# Side-chain substitutions in a nanobody against a Cardiobacterium DUF4878 protein

The target is a DUF4878 domain-containing protein from Cardiobacterium.

Target sequence: MKKLLLTFTAILASIAHAADSPKETAQTFFHELFAGDADKAAELIYLSPEVIQESAQQGIDEAMLKSQIIELITMRREQAVKEGSIPTAEVGDITYTSSDKTAAKVAITLKKPKSGKSGGESDTLDLIKTDKGWKINLQ

Starting nanobody, numbered sequentially along the chain: EVQLVESGGGLVQTGDSLRLSCAASGSFFWLYPVAWFRQAPGKQRELVARVLGFVPLYYADFAKVRFTISRDTAKQTVYLQMSSLRPEDTAVYYCAVTKSRRYYWGQGTQVTVSS

Predicted structure:
């Protein structure tokens, strides 16, 4: 019983930890984006009510929007494979951008095989905390 | 920071076509929704069209039939194809992305449609 409880707690904590931290959300997102499951990467992208409403006016519901995001990710990954340079992401420090700590910015360095380990392209991503955990905010 | 550059504007005649391009810096531009806005002299800036991935999310009424927004993710470029241009389409056209809940704008490209 004690062993089983620790196993379940570790699994639940691992899942909740990935959902509860903006840094770990970004890490999971880039792993799924480049090397993992495009469905799982798309689930970590925030769809605002405004975007959902605009797409609905074009006859595109939320499920169709998610499918389009999955297709976008898949096509971009296929292009990277053709170019022989699937990047990896190094996720840096976070900065909270709201006083209630529900918005954050994270530093990202993209590394490509041909560029070596010393160089990379740097950028930032915004994240927002939702009822379902942290999500990548592109809106 | 995201830097956006519009191009493709110019002087054309009524009925002509023109394709505007929006190029952006930043490694993740291909993920962002992108919008085209326009501003005619003495008027407020108005939304023309918006795209997420390959999906147009919005067209203004004046644009629904004559304009097409599209995207080339490999080149990190968004286009506005304008057909059947009219003098009332004369404006500075801007592309924009939302980041950190603010719009980031390019410098704009002038479109002038003569009679």
């Amino acid at each position: 019983m004690k062993k089983l409880l620790l196993t379940f707690t570790a699994i639940l904590a691992s899942i909740a930890h990935a959902a509860d931290s903006p840094k770990e959300t970004a890490q999971t997102f880039f792993h799924e984006l480049f090397a993992g499951d495009a469905d799982k990467a798309a689930e970590l992208i925030y769809l605002s009510p405004e975007v959902i409403q605009e797409s609905a006016q074009q006859g595109i519901d939320e499920a169709m929007l998610k499918s389009q995001i999955i297709e976008l990710i898949t096509m971009r990954r296929e292009q990277a494979v053709k170019e022989g340079s699937i990047p990896t992401a190094e996720v840096g420090d976070i900065t909270y951008t709201s006083s209630d700590k529900t918005a954050a910015k994270v530093a990202i360095t993209l590394k490509k095989p041909k560029s070596g380990k010393s160089g990379g392209e740097s950028d930032t991503l915004d994240l927002i905390k939702t009822d379902k955990g942290w999500k990548i905010n592109l809106q | 920071e995201v830097q956006l550059v519009e191009s493709g504007g110019g002087l054309v005649q009524t009925g002509d076509s023109l394709r505007l391009s929006c190029a952006a810096s930043g490694s993740f531009f291909w993920l962002y929704p992108v919008a085209w806005f326009r501003q005619a002299p003495g008027k407020q800036r108005e939304l023309v069209a918006r795209v997420l991935g390959f999906v147009p999310l919005y067209y203004a009424d004046f644009a629904k039939v004559r304009f097409t927004i599209s995207r080339d993710t490999a080149k990190q470029t968004v286009y506005l194809q304008m057909s059947s241009l009219r003098p009332e389409d004369t404006a500075v056209y801007y592309c924009a992305v939302t980041k950190s809940r603010r719009y980031y704008w390019g410098q704009g490209t002038q479109v002038t449609v003569s009679s």

All structures and binding effects described here are computed predictions, not measurements.

1. The first mutant combines Y32R in CDR1 with T98K in CDR3. In the starting design, Y32 rests against target L138 and T98 against target Q139. Predicted affinity increases, and the mutant becomes the reference. R32 keeps the L138 contact, while K98 only grazes L138 and Q139. Binder P33 and L52 gain contacts with target Q139 and L65, respectively, and binder K99 loses a hydrogen bond. Neither new charge forms a salt bridge, so the benefit may be indirect, and it cannot be assigned to either substitution alone.

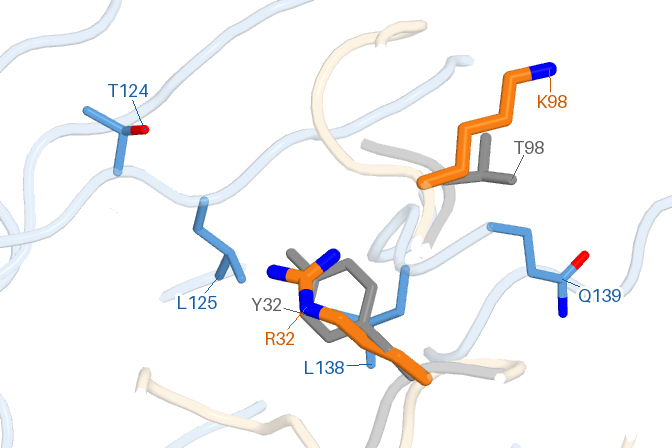
Y32R and T98K near target T124, L125, L138 and Q139, with old side chains in gray, new ones in orange and target residues in blue. Throughout, dashed lines are the polar contacts of just the one model drawn; the description keeps to bonds found in a majority of the models.

2. G53L and L57Y both alter CDR2, where G53 lightly brushes target L72 and L57 lies along the helical target residues V51, E54 and S55. The pair is predicted to be deleterious and is dropped. L53 reaches target I69 and L72, and Y57 keeps the leucine's partners, but binder W30, R32 and L52 each lose a contact. The added bulk at one or both positions may keep neighboring residues from settling.

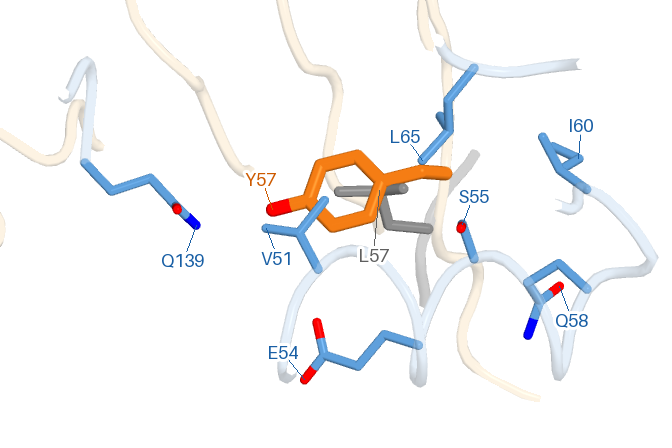
L57Y with target V51, E54, S55, Q58, I60, L65 and Q139.

3. G53A adds a single methyl group to the glycine that skims target L72. Predicted binding is improved, and this mutant takes over as the reference. A53 nestles against target Q68 and I69, and binder F54 gains target E71, although binder T73 gives up a backbone hydrogen bond. Alanine probably fills a small gap beside the helix and may also restrain the flexible loop.

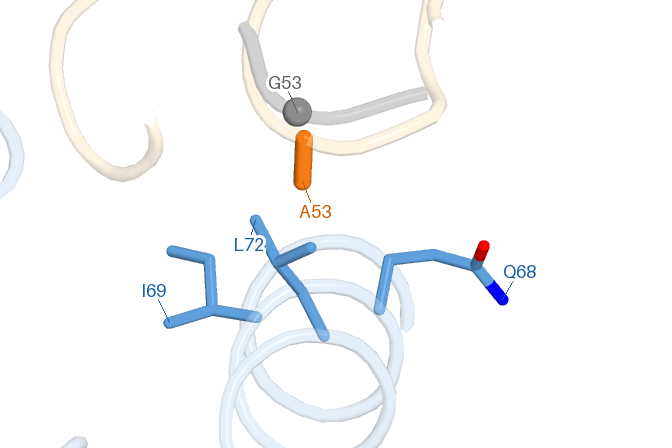
G53A beside target Q68, I69 and L72.

4. F29V shrinks a CDR1 residue that has no lasting contact with the target. Predicted affinity increases, so V29 joins R32, A53 and K98 in the reference. The valine has no steady partner either, and a few contacts elsewhere disappear, including that of binder F28 with target L125. The contacts do not explain the gain, though an effect on loop shape is possible.

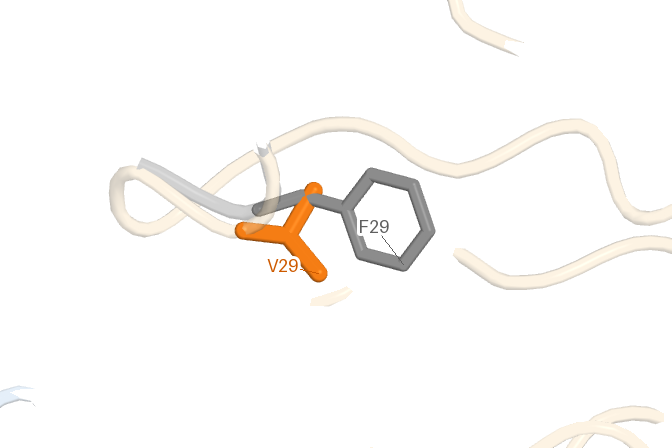
F29V, with no target residue near enough to be drawn.

5. R50S replaces the CDR2 arginine that forms a salt bridge with target E54. The substitution is predicted to be neutral, and the reference stands. Serine makes no stable contact, and binder L57 also parts from E54. The bridge apparently contributes little, perhaps because pairing the charges only just repays the cost of taking them out of water.

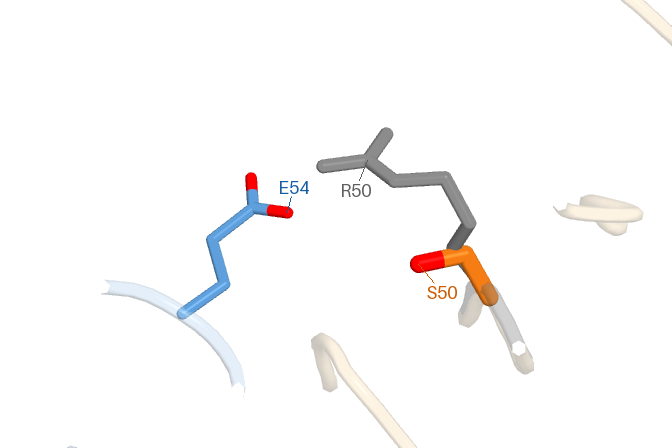
R50S and target E54.

6. A53S adds a hydroxyl to the binder alanine seated against target Q68 and I69. Predicted binding is essentially unchanged, and alanine stays. S53 retains both contacts and forms a hydrogen bond to the backbone of Q68. Since that bond brings no evident advantage, small size seems to matter more here than polarity.

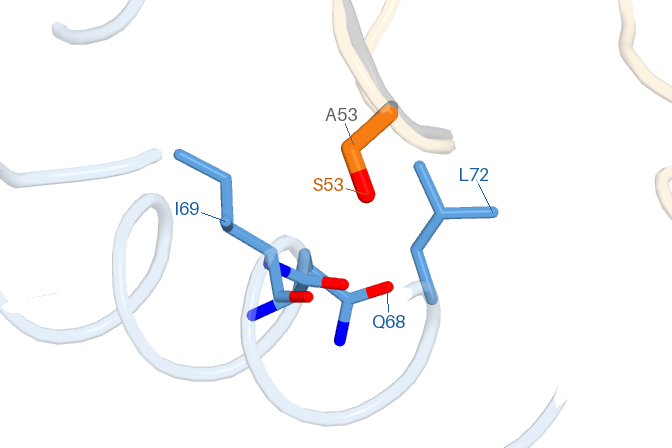
A53S beside target Q68, I69 and L72.

7. K98Y puts an aromatic ring in place of the CDR3 lysine that grazes target L138 and Q139. Predicted affinity holds about level, and the reference keeps lysine. Tyrosine meets the same residues just as lightly, which suggests a peripheral position with no need for positive charge.

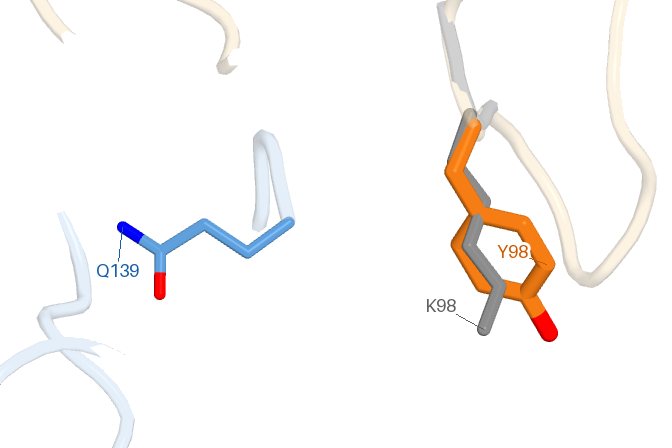
K98Y near target Q139.

8. L52G removes the CDR2 side chain that leans on target L65. Predicted affinity decreases sharply, and the mutant is discarded. Glycine makes only glancing contact with target Q68, and the nanobody shifts on the target. In CDR1, S27 loses its hydrogen bond to target D123, while F28 and L31 separate from target L33 and I73, respectively. The leucine probably serves as a hydrophobic brace for the whole pose, and glycine may loosen the loop as well.

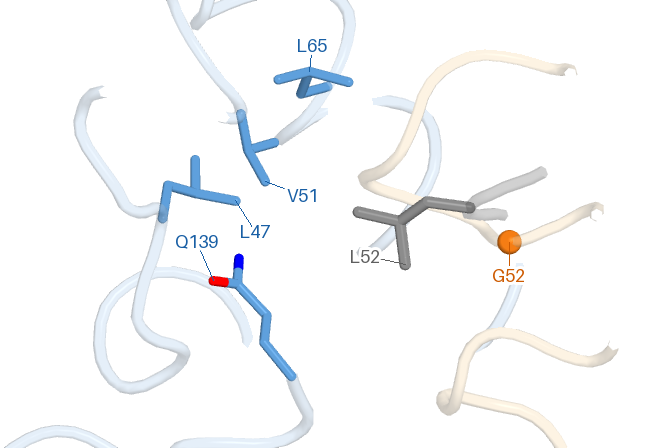
L52G with target L47, V51, L65 and Q139.

9. R32F and P33Y install adjacent rings in CDR1, where R32 touches target L138 and P33 touches target Q139. Predicted binding is reduced, so neither is kept. F32 reaches a broad hydrophobic patch of target L33, I45, I69, L72, I73 and L138, and Y33 meets L138 and Q139. However, the pose moves, and binder F28 leaves target F30 and I108. The new contacts seem to displace a better arrangement, although the loss of proline's rigidity could also contribute.

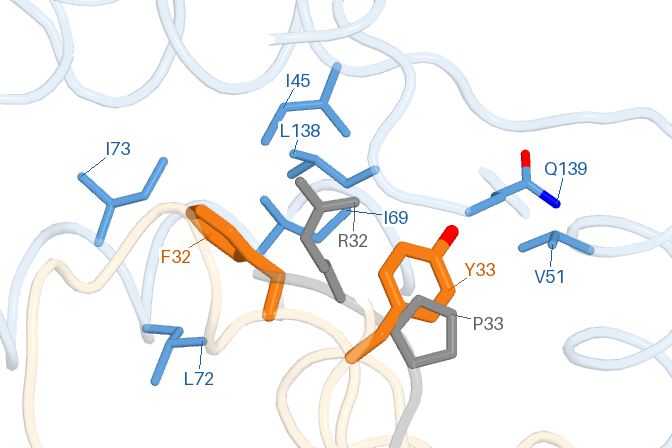
R32F and P33Y among target I45, V51, I69, L72, I73, L138 and Q139.

10. Y58F strips the hydroxyl from a CDR2 tyrosine in marginal contact with target E54. The predicted effect is neutral, and the reference is retained. Phenylalanine approaches E54 just as loosely, so the hydroxyl appears dispensable.

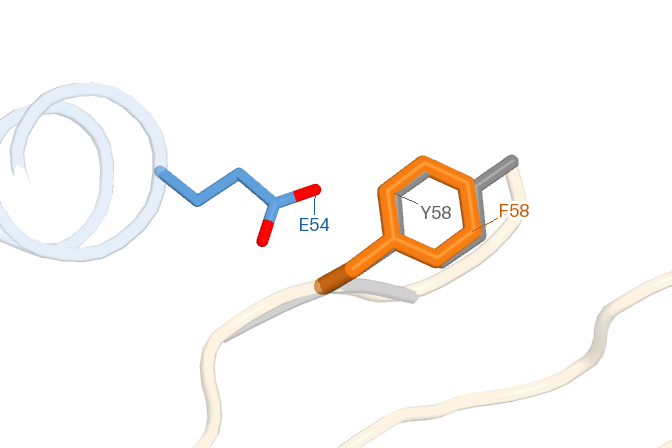
Y58F near target E54.

11. F28Y and L31E change two hydrophobic CDR1 residues. F28 sits against target F30, L33 and I108, and L31 against target I45, I73 and L138. The combination is predicted to be strongly deleterious and is set aside. Y28 has no persistent contact, E31 forms a salt bridge with target R76 instead of meeting the leucine's partners, and binder W30 loses target L33 and L72. This nonpolar surface probably accommodates polar groups poorly, with the carboxylate the likelier cause, but the two substitutions are not tested separately.

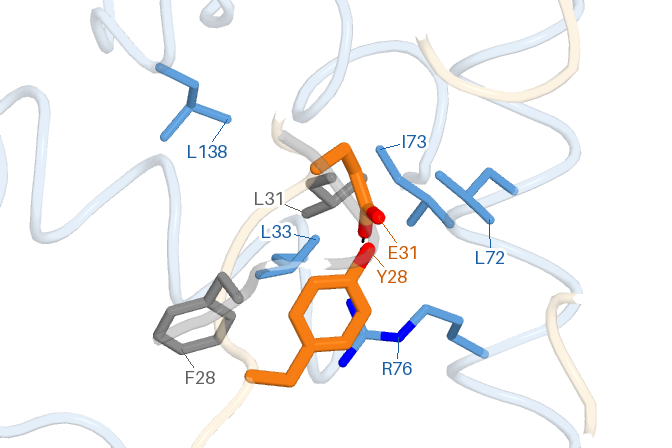
F28Y and L31E with target L33, L72, I73, R76 and L138, the old binder laid onto the new pose.

12. R32N shortens and neutralizes the CDR1 arginine lying against target L138. Predicted affinity decreases, and arginine remains in the reference. N32 still touches L138 and even forms a hydrogen bond to its backbone, so the contacts give no clear reason for the decline. Arginine's long, flexible chain or its positive charge may be the useful feature.

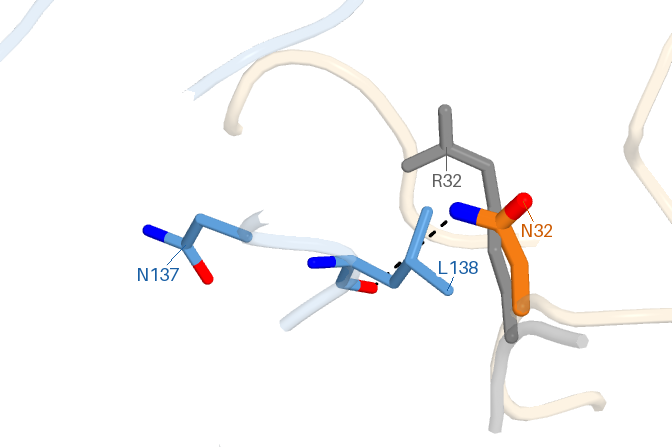
R32N beside target N137 and L138.

13. F28I exchanges the CDR1 ring that contacts target F30, L33 and I108 for a branched aliphatic group. Predicted binding is about the same, and the substitution is not adopted. I28 keeps only F30, but binder L31 picks up target L33. A smaller hydrophobic residue seems adequate, possibly because its neighbor covers some of the vacated surface.

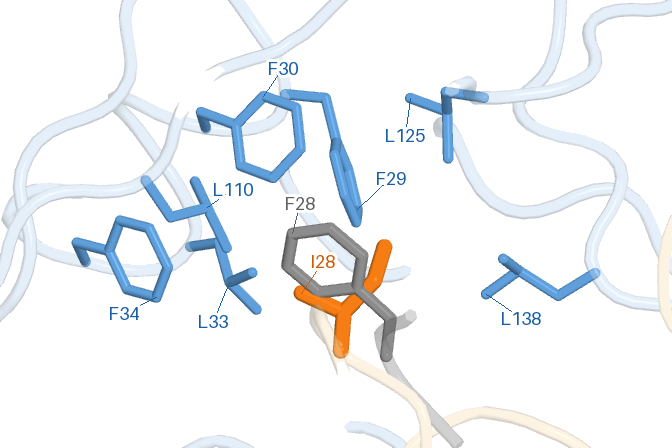
F28I with target F29, F30, L33, F34, L110, L125 and L138.

14. F28L and R50N together replace the binder ring beside target F30, L33 and I108 and the binder arginine paired with target E54. The mutant is predicted to be neutral and leaves the reference in place. L28 contacts target F30 and L138, binder L31 again gains target L33, and N50 has no steady partner. This agrees with mutants 5 and 13: neither the ring nor the salt bridge appears essential.

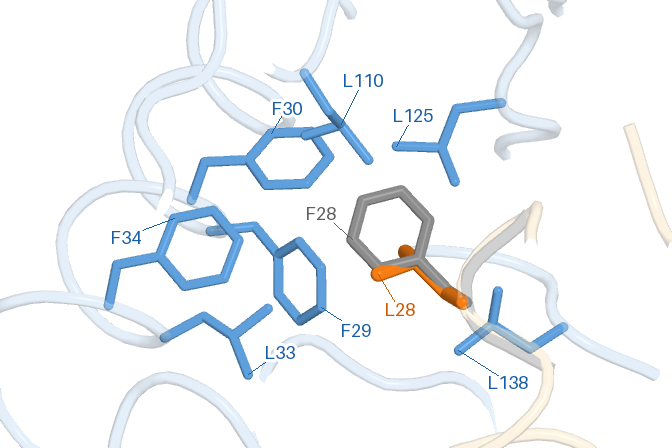
F28L with target F29, F30, L33, F34, L110, L125 and L138.

15. L57H introduces an imidazole where the CDR2 leucine lies along target V51, E54 and S55. Predicted binding is reduced, and leucine is retained. H57 stays against V51 and S55 and forms a hydrogen bond to E54, but binder F28, L31 and L52 lose target L33, I45 and L65, respectively. The L52 contact also vanishes in mutant 2, which carries Y57, suggesting that a polar ring here disturbs hydrophobic contacts worth more than a hydrogen bond.

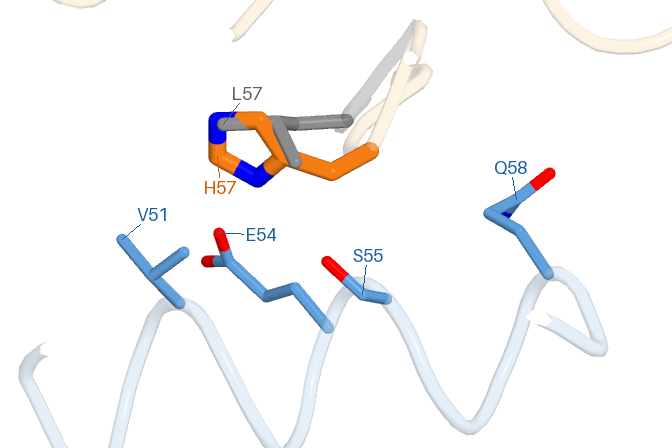
L57H along target V51, E54, S55 and Q58.

16. L52D substitutes an acidic side chain for the CDR2 leucine that rests on target L65. Predicted affinity decreases steeply, and the mutant is not carried forward. D52 lacks the L65 contact and sits close to the likewise negative target E54. Binder L57 loses target V51 and E54, and binder L31 loses target I73. Repulsion probably adds to the damage, but the glycine in mutant 8 suggests that losing the leucine is costly in itself.

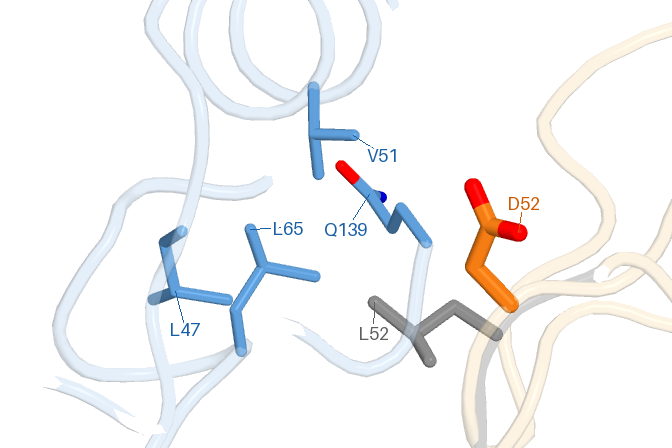
L52D with target L47, V51, L65 and Q139.

The best design overall is mutant 4, which carries F29V, Y32R, G53A and T98K. Its predicted binding is greatly improved over the start, and its interface is modelled with confidence.

Final nanobody: EVQLVESGGGLVQTGDSLRLSCAASGSFVWLRPVAWFRQAPGKQRELVARVLAFVPLYYADFAKVRFTISRDTAKQTVYLQMSSLRPEDTAVYYCAVKKSRRYYWGQGTQVTVSS

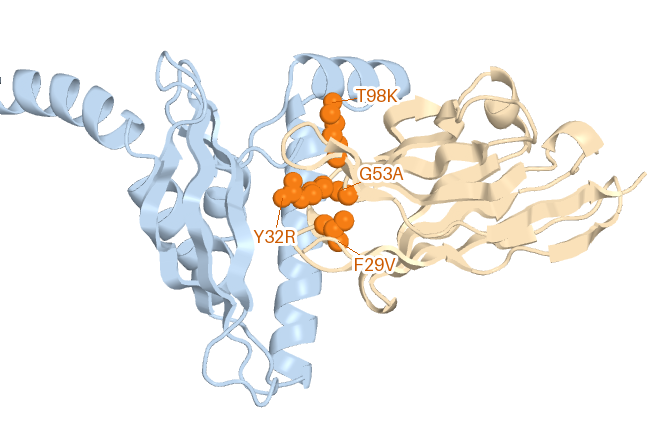
The whole final complex, with the target in pale blue, the binder in pale orange and the side chains that differ from the start as orange spheres.

Against this target, the predictions favor a hydrophobic interface built from CDR1 and CDR2. Binder F28, W30 and L31 cover a surface that includes target F30, L33, I45, L72, I73 and L138, and position 28 also accepts isoleucine or leucine. In CDR2, leucine is preferred at 52, against target L65, and at 57, against target V51. Position 53 suits a small side chain, alanine or serine, beside target Q68 and I69. Arginine is favored over asparagine at 32, and valine over phenylalanine at 29, for reasons the contacts leave open.

Binder F54 and V55 extend the hydrophobic surface, while S27, K99 and S100 supply polar contacts to target D123 and D126, although none of these binder positions is varied. Positions 50, 58 and 98 tolerate the replacements tried. The predictions argue most strongly against glycine or aspartate at 52 and against the polar pair Y28 and E31. They also disfavor histidine at 57 and the bulky pairs at 32 and 33 or at 53 and 57. In these models, a new hydrogen bond or salt bridge does not make up for disrupted hydrophobic contacts.